# Reading an antibody interface on a bacterial cupin

The target is a cupin domain-containing protein from bacteria, and the sequence shown may be just one domain of it. The binder is an antibody Fv, made of a heavy and a light variable domain.

Target sequence: MPLLHATDHQSFDIPGTRFTGLAAPSRGASETATWRLNVQPGTAGTPHRVTREEIFVALSGTAQATLNGEVLDIPAGDTLIVPASSTFALANPYDAPFEAIAIFPVGGEFVVGDAAPFTLPWAR

Starting design: VH: EVQLVQSGPELKKPGASVKVSCKASGYIFTSAALNWVRQAPGQGLEWMGWILARSGKTTYADDFKGRFVFSLDTSVSTAYLQISSLKAEDTAVYYCERFSWDGNWGQGTLVTVSS VL: DIQVTQSPSSLSASVGDRVTITCITSTDIETFFNWYQQKPGKVPKLLISGAEILLPGVPSRFSGSGSGTDFTLTISSLQPEDVATYYCLQFKSIPLTFGQGTKVEIK

Backbone model:
């Protein structure tokens, strides 16, 4: 069934951030994964490299991105394109939660430090 | 690479004060909160509270309201824990920590309080 | 405050054994829950976030399960380098609360 109901979404929690899986291979998407993220105030970004292009559409609050060494604020209404092979971290130094939709190709991977590349649980 | 480097061990008498430092590098210091965690000898981990590096806003767990003060110097990317009126039961290792997926902890600072 | 009760407080097992450690919380914390490993003389290290998400670089013999109030860390085949004290943490609400710890030793 191509319509995915909000009551069936699964959440994944890491320190300071809740990810809500929207579209993913396990839910019938073959090419594009999407998830919602909620990043709480004070949440530290984890530096990582993306293997494919990742796009963030900001919905509320403001986050601070570090993209290939450059520091950018992402306020609500903005869209950030994270090119493939970029080094990226997303933090929330501000007093309100940051919410966004992320879009990423199925099979895209994250690399943290020297660890093996992995797919994100919320995008599987 | 994210690093949190803490000041060295301290030996203090009851009633004295101590100031533990935690110098951060490898990320934008004002981008995140720093947590303080206590571990008394042979005991478990205990969350003391946190400080937002951008604003300096602090939150303390109830047992640490009073004699324990978190502060910052953003010009040198350093967080501080000050403990006043030291008691023997303050003897512990004190950690600073980024609450993040990559789980960055300082190496810990042993504070020993004895007469 | 949310209480976190961790059991057992210690265990001793042989290399290759399956080891389980449990934490029970006093209220429903969904999956705002982490597992940490602290080897002797070392700083704590995050192993599992969100109850089930294995951190990059953590051996696949470690797994976590649970949601709500009951949480389990499993080591499917205990190795000598797994000798450590393991702590759980709830992070649904302030104050953040660690379990008391489980010391794991080799027989």
């Amino acid at each position: 069934m191509p319509l995915l109901h909000a009551t069936d979404h699964q959440s994944f929690d890491i320190p300071g951030t809740r990810f809500t899986g929207l579209a993913a291979p396990s839910r019938g998407a073959s090419e594009t994964a999407t998830w919602r993220l909620n990043v709480q105030p004070g949440t530290a970004g984890t530096p990582h490299r993306v293997t494919r292009e990742e796009i963030f559409v900001a919905l509320s609050g403001t986050a601070q991105a570090t993209l290939n060494g450059e520091v950018l604020d992402i306020p609500a209404g903005d869209t950030l394109i994270v090119p493939a092979s970029s080094t990226f971290a997303l933090a929330n130094p501000y007093d309100a939660p940051f919410e966004a939709i992320a879009i990423f190709p199925v099979g895209g991977e994250f690399v943290v430090g020297d660890a093996a590349p992995f797919t994100l649980p919320w995008a599987r | 690479e994210v690093q949190l480097v803490q000041s060295g061990p301290e030996l203090k008498k009851p009633g004295a004060s101590v100031k533990v430092s935690c110098k951060a590098s490898g990320y934008i210091f004002t981008s995140a909160a720093l947590n303080w965690v206590r571990q008394a000898p042979g005991q478990g981990l205990e969350w003391m509270g946190w400080i937002l590096a951008r604003s300096g806003k602090t939150t303390y767990a109830d047992d640490f309201k009073g004699r324990f003060v978190f502060s910052l110097d953003t010009s040198v990317s350093t967080a501080y824990l000050q403990i006043s009126s030291l008691k023997a039961e303050d003897t512990a290792v004190y950690y600073c920590e980024r609450f993040s997926w990559d789980g960055n902890w300082g190496q810990g600072t042993l504070v020993t309080v004895s007469s | 405050d949310i209480q976190v009760t961790q059991s057992p407080s210690s265990l001793s097992a042989s290399v290759g054994d399956r080891v389980t450690i449990t934490c029970i919380t006093s209220t429903d914390i969904e999956t705002f829950f982490n597992w940490y490993q602290q080897k002797p003389g070392k700083v704590p290290k995050l192993l599992i976030s969100g109850a089930e998400i294995l951190l990059p670089g953590v051996p696949s013999r470690f797994s976590g399960s649970g949601s709500g109030t009951d949480f389990t860390l499993t080591i499917s085949s205990l190795q000598p380098e797994d000798v450590a004290t393991y702590y759980c943490l709830q992070f649904k609400s302030i104050p953040l609360t660690f379990g008391q710890g489980t010391k794991v030793e080799i027989k």

The site includes a strand bearing target residues F12, D13 and I14, with P15 and R18 nearby, and a loop running from P41 to P47. It extends to P93 and Y94 in another loop, and to V112, F118 and P121 toward the C-terminus. Positions are numbered sequentially along each chain, not by an antibody numbering scheme.

Every structure and every change in binding here comes from computation, not experiment. Each mutant is made from the best design so far and compared with it, and mutations are carried forward only where stated.

## 1. Heavy position 32

Heavy A32, in CDR-H1, rests against target A44. What happens if we change A to L at position 32?

Result: The mutation is expected to hurt badly. No reliable bound arrangement emerges for the mutant. Alanine probably fits a close approach to the target loop that leaves no room for leucine's branched side chain.

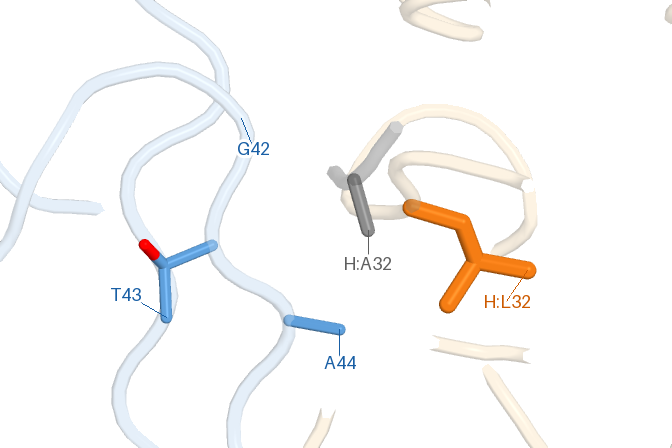
Heavy A to L at position 32 beside target G42, T43 and A44, with the old side chain gray, the new one orange and target residues blue. Only one of the repeated predictions is pictured each time, with dashes for its possible hydrogen bonds; the description keeps to bonds found in a majority of the models.

## 2. Heavy position 30

Heavy T30, also in CDR-H1, only grazes target P93. Does changing T to V at position 30, which trades a hydroxyl for a methyl, matter?

Result: Predicted binding is essentially unchanged, and threonine stays. Valine grazes P93 in the same way, suggesting that this peripheral position makes little use of either group.

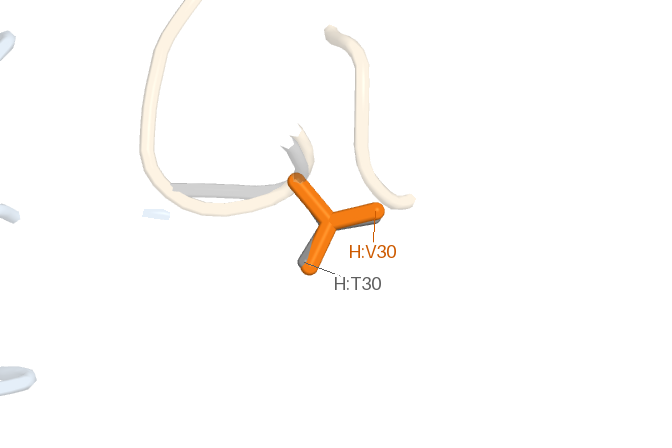
Heavy T to V at position 30, with no target residue near enough to be drawn.

## 3. Light position 49

Light S49, a framework residue just before CDR-L2, lies against target I14. How does this hydrophobic neighbor take to S to W at position 49?

Result: The change is predicted to be strongly deleterious. The complex can no longer be modelled with confidence. Tryptophan may suit isoleucine chemically, but it is probably too large for the space serine occupies.

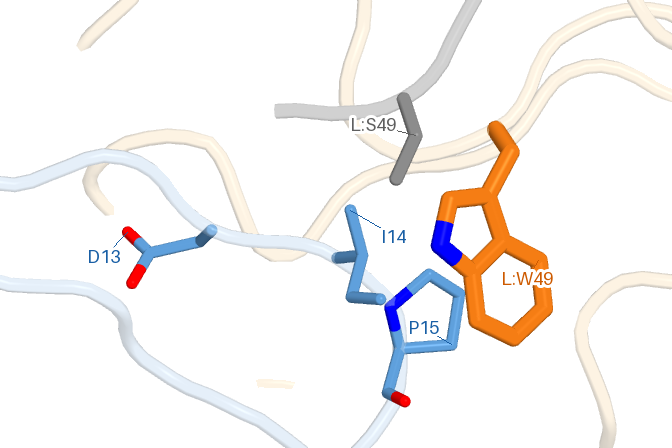
Light S to W at position 49, near target D13, I14 and P15.

## 4. Heavy positions 99 and 101, light position 32

In CDR-H3, heavy F99 contacts target P15, and heavy W101 contacts target I14, T46 and F118. In CDR-L1, light F32 lies against target D13 and R18. What follows from combining heavy F to L at position 99, heavy W to F at position 101 and light F to K at position 32?

Result: Predicted binding is improved, and all three mutations are carried forward. Heavy L99 keeps the P15 contact and adds a backbone hydrogen bond with target A44, while heavy F101 retains only the I14 contact. Light K32 forms a salt bridge with D13, though it also sits near the like charge of R18. Pairing with the aspartate is a plausible benefit, but this mutant cannot tell us which change deserves credit.

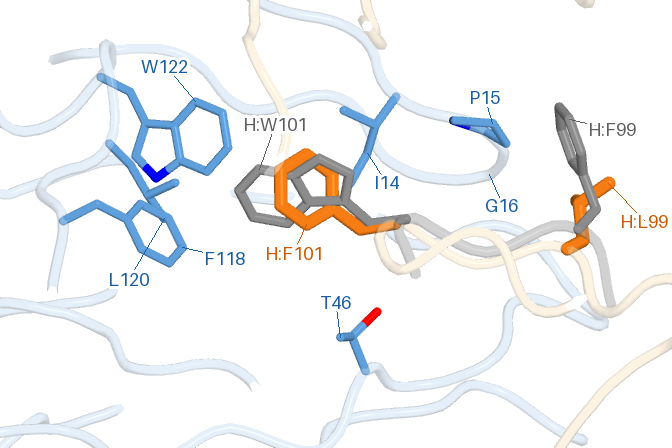
Heavy W to F at position 101 and F to L at position 99, with target residues including I14, P15, T46 and F118.

## 5. Heavy position 54

Heavy R54, in CDR-H2, lies along target P93 and Y94. What does an aromatic ring do here, with R to Y at position 54?

Result: This mutation is predicted to diminish binding. Tyrosine touches the same residues, so the contacts do not explain the loss. Arginine's flexibility or charge may suit this surface better.

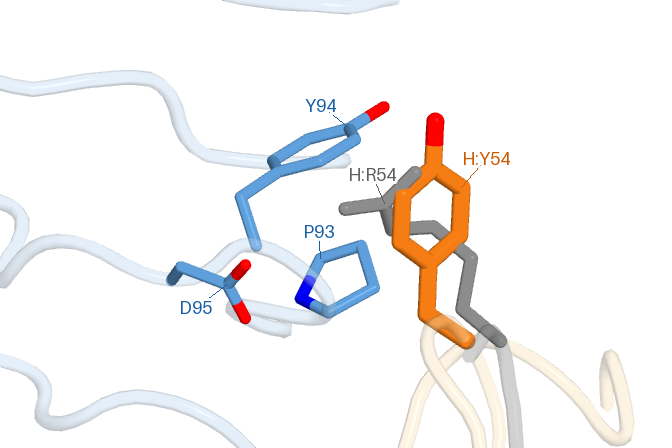
Heavy R to Y at position 54, beside target P93, Y94 and D95.

## 6. Heavy positions 99 and 100, light position 53

Heavy L99 touches target P15 and hydrogen-bonds to A44 through the backbone, while heavy S100 brushes target A44 and T46. Light I53, in CDR-L2, rests on target P121. How does the design respond to heavy L to Y at position 99, heavy S to E at position 100 and light I to K at position 53?

Result: Predicted binding is sharply reduced. The model finds no trustworthy placement on the target. Putting charges beside largely nonpolar surfaces could be costly, as could crowding in CDR-H3, but the three effects cannot be separated.

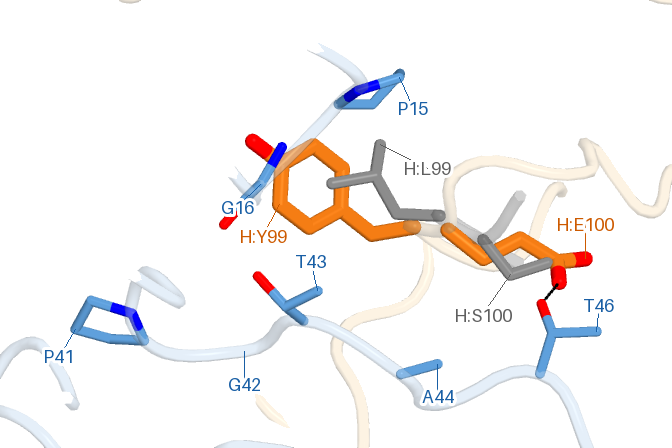
Heavy L to Y at position 99 and S to E at position 100, with target residues including P15, A44 and T46.

## 7. Heavy position 99

Heavy L99 still has its P15 contact and its backbone bond to target A44. What if L to F at position 99 restores the starting residue?

Result: The reversal is expected to help, and it is kept. F99 lies against P15 without the A44 bond. Elsewhere, heavy D102 gains a hydrogen bond to target T46, and light T31 gains a backbone hydrogen bond to target D13. Aromatic rings often stack well on proline, and this one may seat the interface better. The gain in mutant 4 therefore probably came despite the leucine.

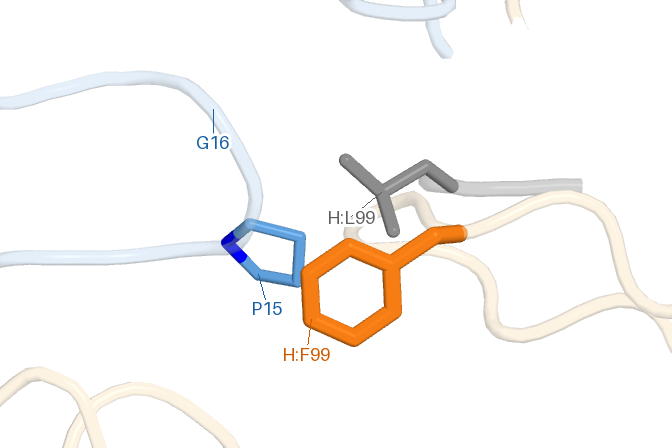
Heavy L to F at position 99, next to target P15 and G16.

## 8. Heavy position 52

Heavy L52, in CDR-H2, makes only glancing contact with target G42. What comes of L to K at position 52?

Result: Lysine is predicted to boost binding and joins the best design so far. It merely brushes target P41, so direct contacts do not account for the gain. One possibility is that a charged side chain suits a partly exposed position better than a hydrophobic one.

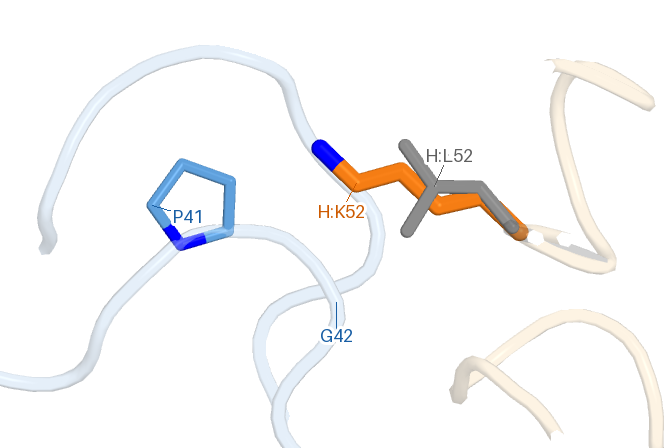
Heavy L to K at position 52, near target P41 and G42.

## 9. Heavy position 31

Heavy S31, in CDR-H1, lightly touches target T43, Q64, A91, N92 and P93. How does a larger, nonpolar residue fare among them, with S to I at position 31?

Result: A large drop in binding is predicted. Isoleucine does settle against A91, but a firmer contact need not mean a better fit. Its bulk may crowd this partly polar patch, which a small serine can sit beside comfortably.

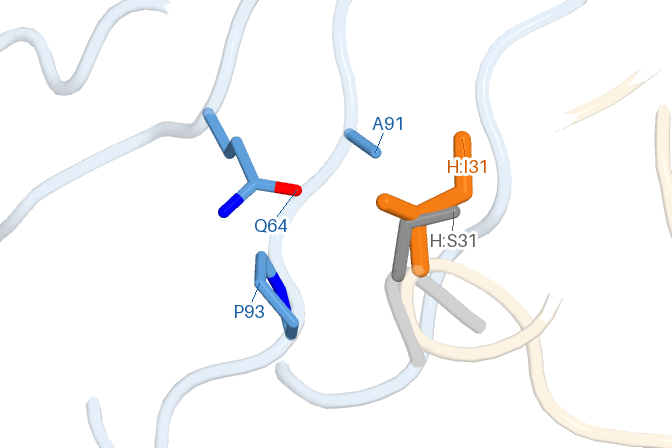
Heavy S to I at position 31, with target Q64, A91 and P93.

## 10. Heavy position 101, light positions 30 and 56

Heavy F101 contacts target I14. Light E30, in CDR-L1, forms a salt bridge with target R18 while lying near the like charge of D13. Light P56, in CDR-L2, rests on target V112 and F118. What is the net effect of heavy F to Y at position 101, light E to I at position 30 and light P to S at position 56?

Result: Together they are expected to hurt severely. Heavy Y101 touches I14 and T46, and light I30 lies against R18 but cannot pair with its charge. Light S56 only skims target A115 and A116, and light T31 loses its backbone bond to D13. The lost salt bridge and hydrophobic packing are likely costs, though no single mutation can be blamed.

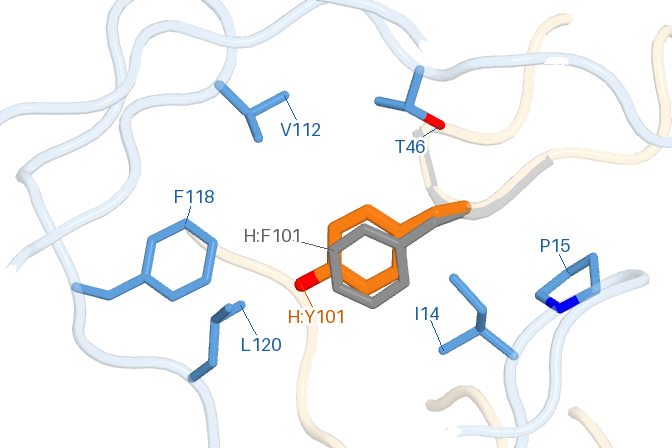
Heavy F to Y at position 101, with target residues including I14, T46 and F118.

## 11. Light position 49

In the best design so far, light S49 just grazes target D13, I14 and P15. What about a ring smaller than tryptophan's, with S to Y at position 49?

Result: Tyrosine is predicted to be highly deleterious. It contacts I14, and light I53 gains contact with target F12, but the backbone bond from light T31 to D13 disappears. Taken with mutant 3, this suggests that a bulky side chain here disturbs the light chain's fit against the target strand.

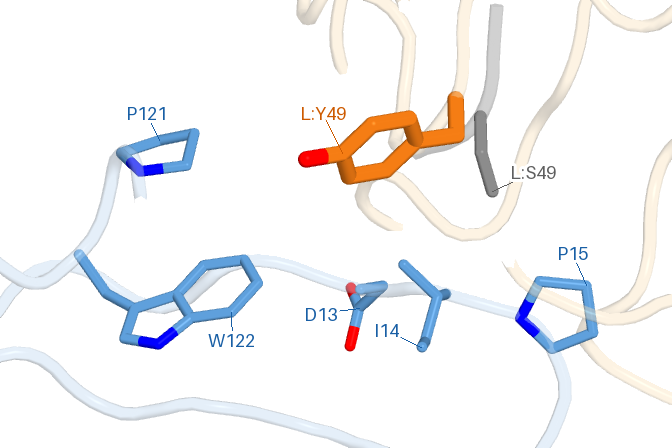
Light S to Y at position 49, with target residues including D13, I14 and P15.

## 12. Heavy position 101

Heavy F101 sits against target I14. What happens when F to W at position 101 brings back the original ring?

Result: Predicted binding is reduced. Tryptophan keeps I14 and also reaches target L120, yet phenylalanine appears to fit the space better. Because this mutation stands alone, it supports the idea that the smaller ring contributed to the gain in mutant 4.

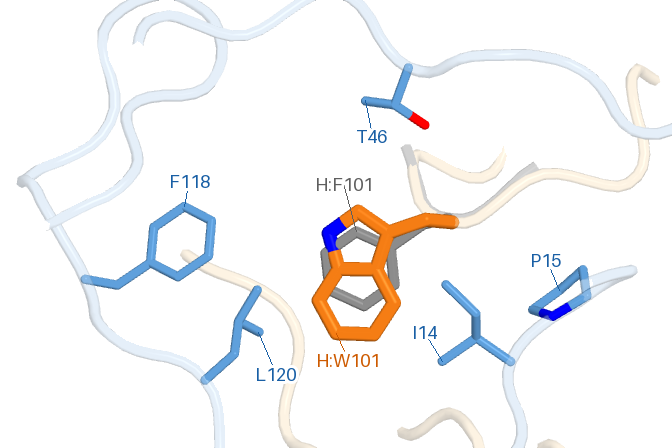
Heavy F to W at position 101, among target I14, P15, T46, F118 and L120.

## 13. Light position 30

Light E30 pairs with target R18 and lies close to target D13. Does shortening the acid, with E to D at position 30, make a difference?

Result: The swap is predicted to be neutral, so glutamate remains. Aspartate preserves both the salt bridge and the nearby like charge, suggesting that either length can do the job.

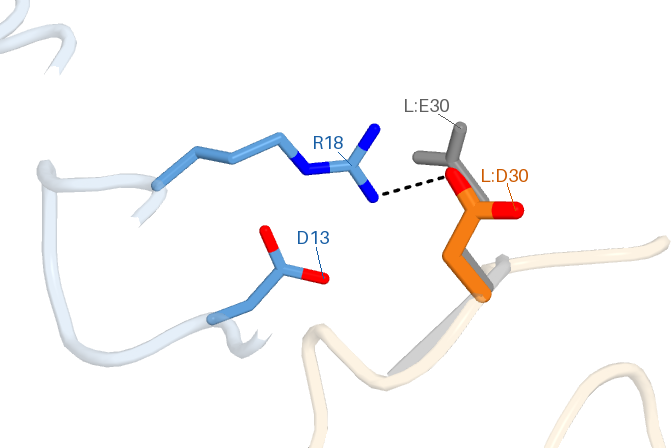
Light E to D at position 30, with target D13 and R18.

## 14. Light position 50

Light G50, in CDR-L2, makes a backbone-to-backbone hydrogen bond with target D13. What does an added methyl do, with G to A at position 50?

Result: Predicted binding is about the same, and glycine is retained. Alanine keeps the bond and adds contact with target F12 and D13. There seems to be room for a methyl, but little to gain from it.

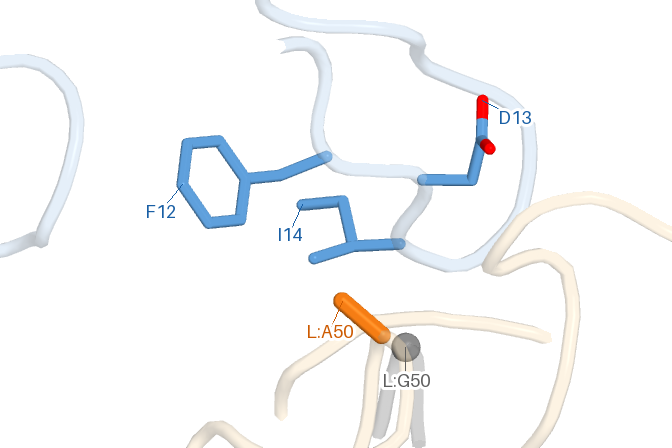
Light G to A at position 50, beside target F12, D13 and I14.

## 15. Heavy position 98

Heavy R98, in CDR-H3, lies against target A44 and hydrogen-bonds to the backbone of G45. How does R to W at position 98 compare?

Result: The mutation is expected to hurt. Tryptophan makes no lasting contact with the target, and although heavy Y27 now touches A44, heavy D102 loses its hydrogen bond to T46. Arginine's long, flexible side chain probably reaches this loop's backbone in a way the rigid ring cannot.

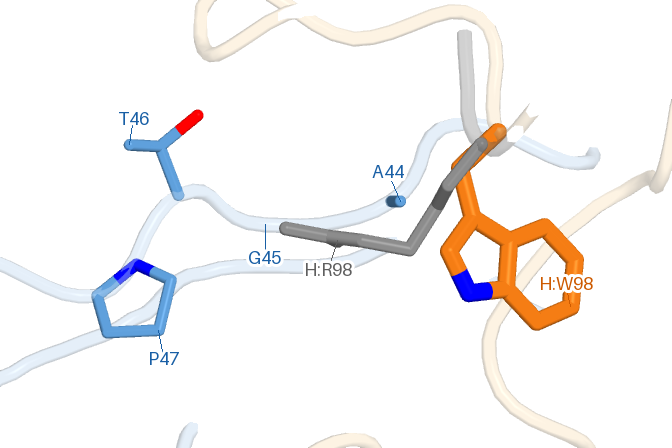
Heavy R to W at position 98, near target A44, G45, T46 and P47.

## What this target wants from a binder

The best design overall is mutant 8, whose predicted binding is greatly improved over the start and whose interface is modelled with confidence. It carries heavy L to K at position 52, heavy W to F at position 101 and light F to K at position 32.

Final design: VH: EVQLVQSGPELKKPGASVKVSCKASGYIFTSAALNWVRQAPGQGLEWMGWIKARSGKTTYADDFKGRFVFSLDTSVSTAYLQISSLKAEDTAVYYCERFSFDGNWGQGTLVTVSS VL: DIQVTQSPSSLSASVGDRVTITCITSTDIETKFNWYQQKPGKVPKLLISGAEILLPGVPSRFSGSGSGTDFTLTISSLQPEDVATYYCLQFKSIPLTFGQGTKVEIK

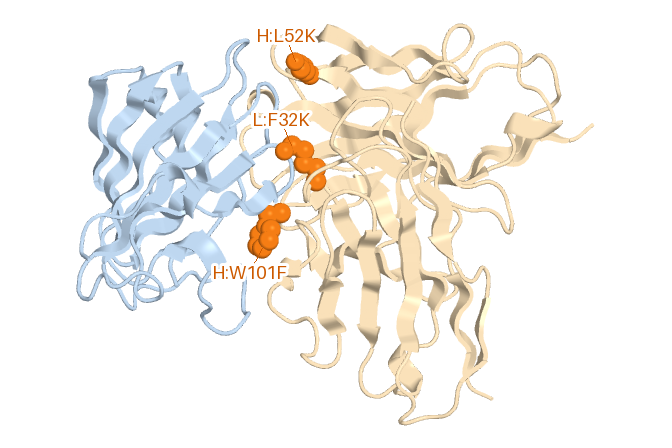
The whole final complex, with the target pale blue, the binder pale orange and side chains that differ from the start shown as orange spheres.

The predictions favor phenylalanine at heavy 99 and 101, against target P15 and I14, with light F91 sharing that surface. Around target D13, the favored design has hydrogen bonds from light T31 and G50 and a salt bridge from light K32, although that lysine is never tested alone. Either acid at light 30 serves to pair with target R18.

Along the target's P41 to P47 loop, the modelled interface rests on a small heavy A32 and hydrogen bonds from heavy A33, R98 and D102. The predictions prefer arginine to the aromatics tried at heavy 54 and 98, and lysine to leucine at heavy 52. Light I53 and P56 supply nonpolar contacts to target P121, V112 and F118, but their individual importance is unresolved.

Above all, the predictions argue against added bulk at heavy 31, heavy 32 and light 49. On this target they favor side chains that fit the available space and preserve the hydrogen bonds, even when a larger residue would touch more.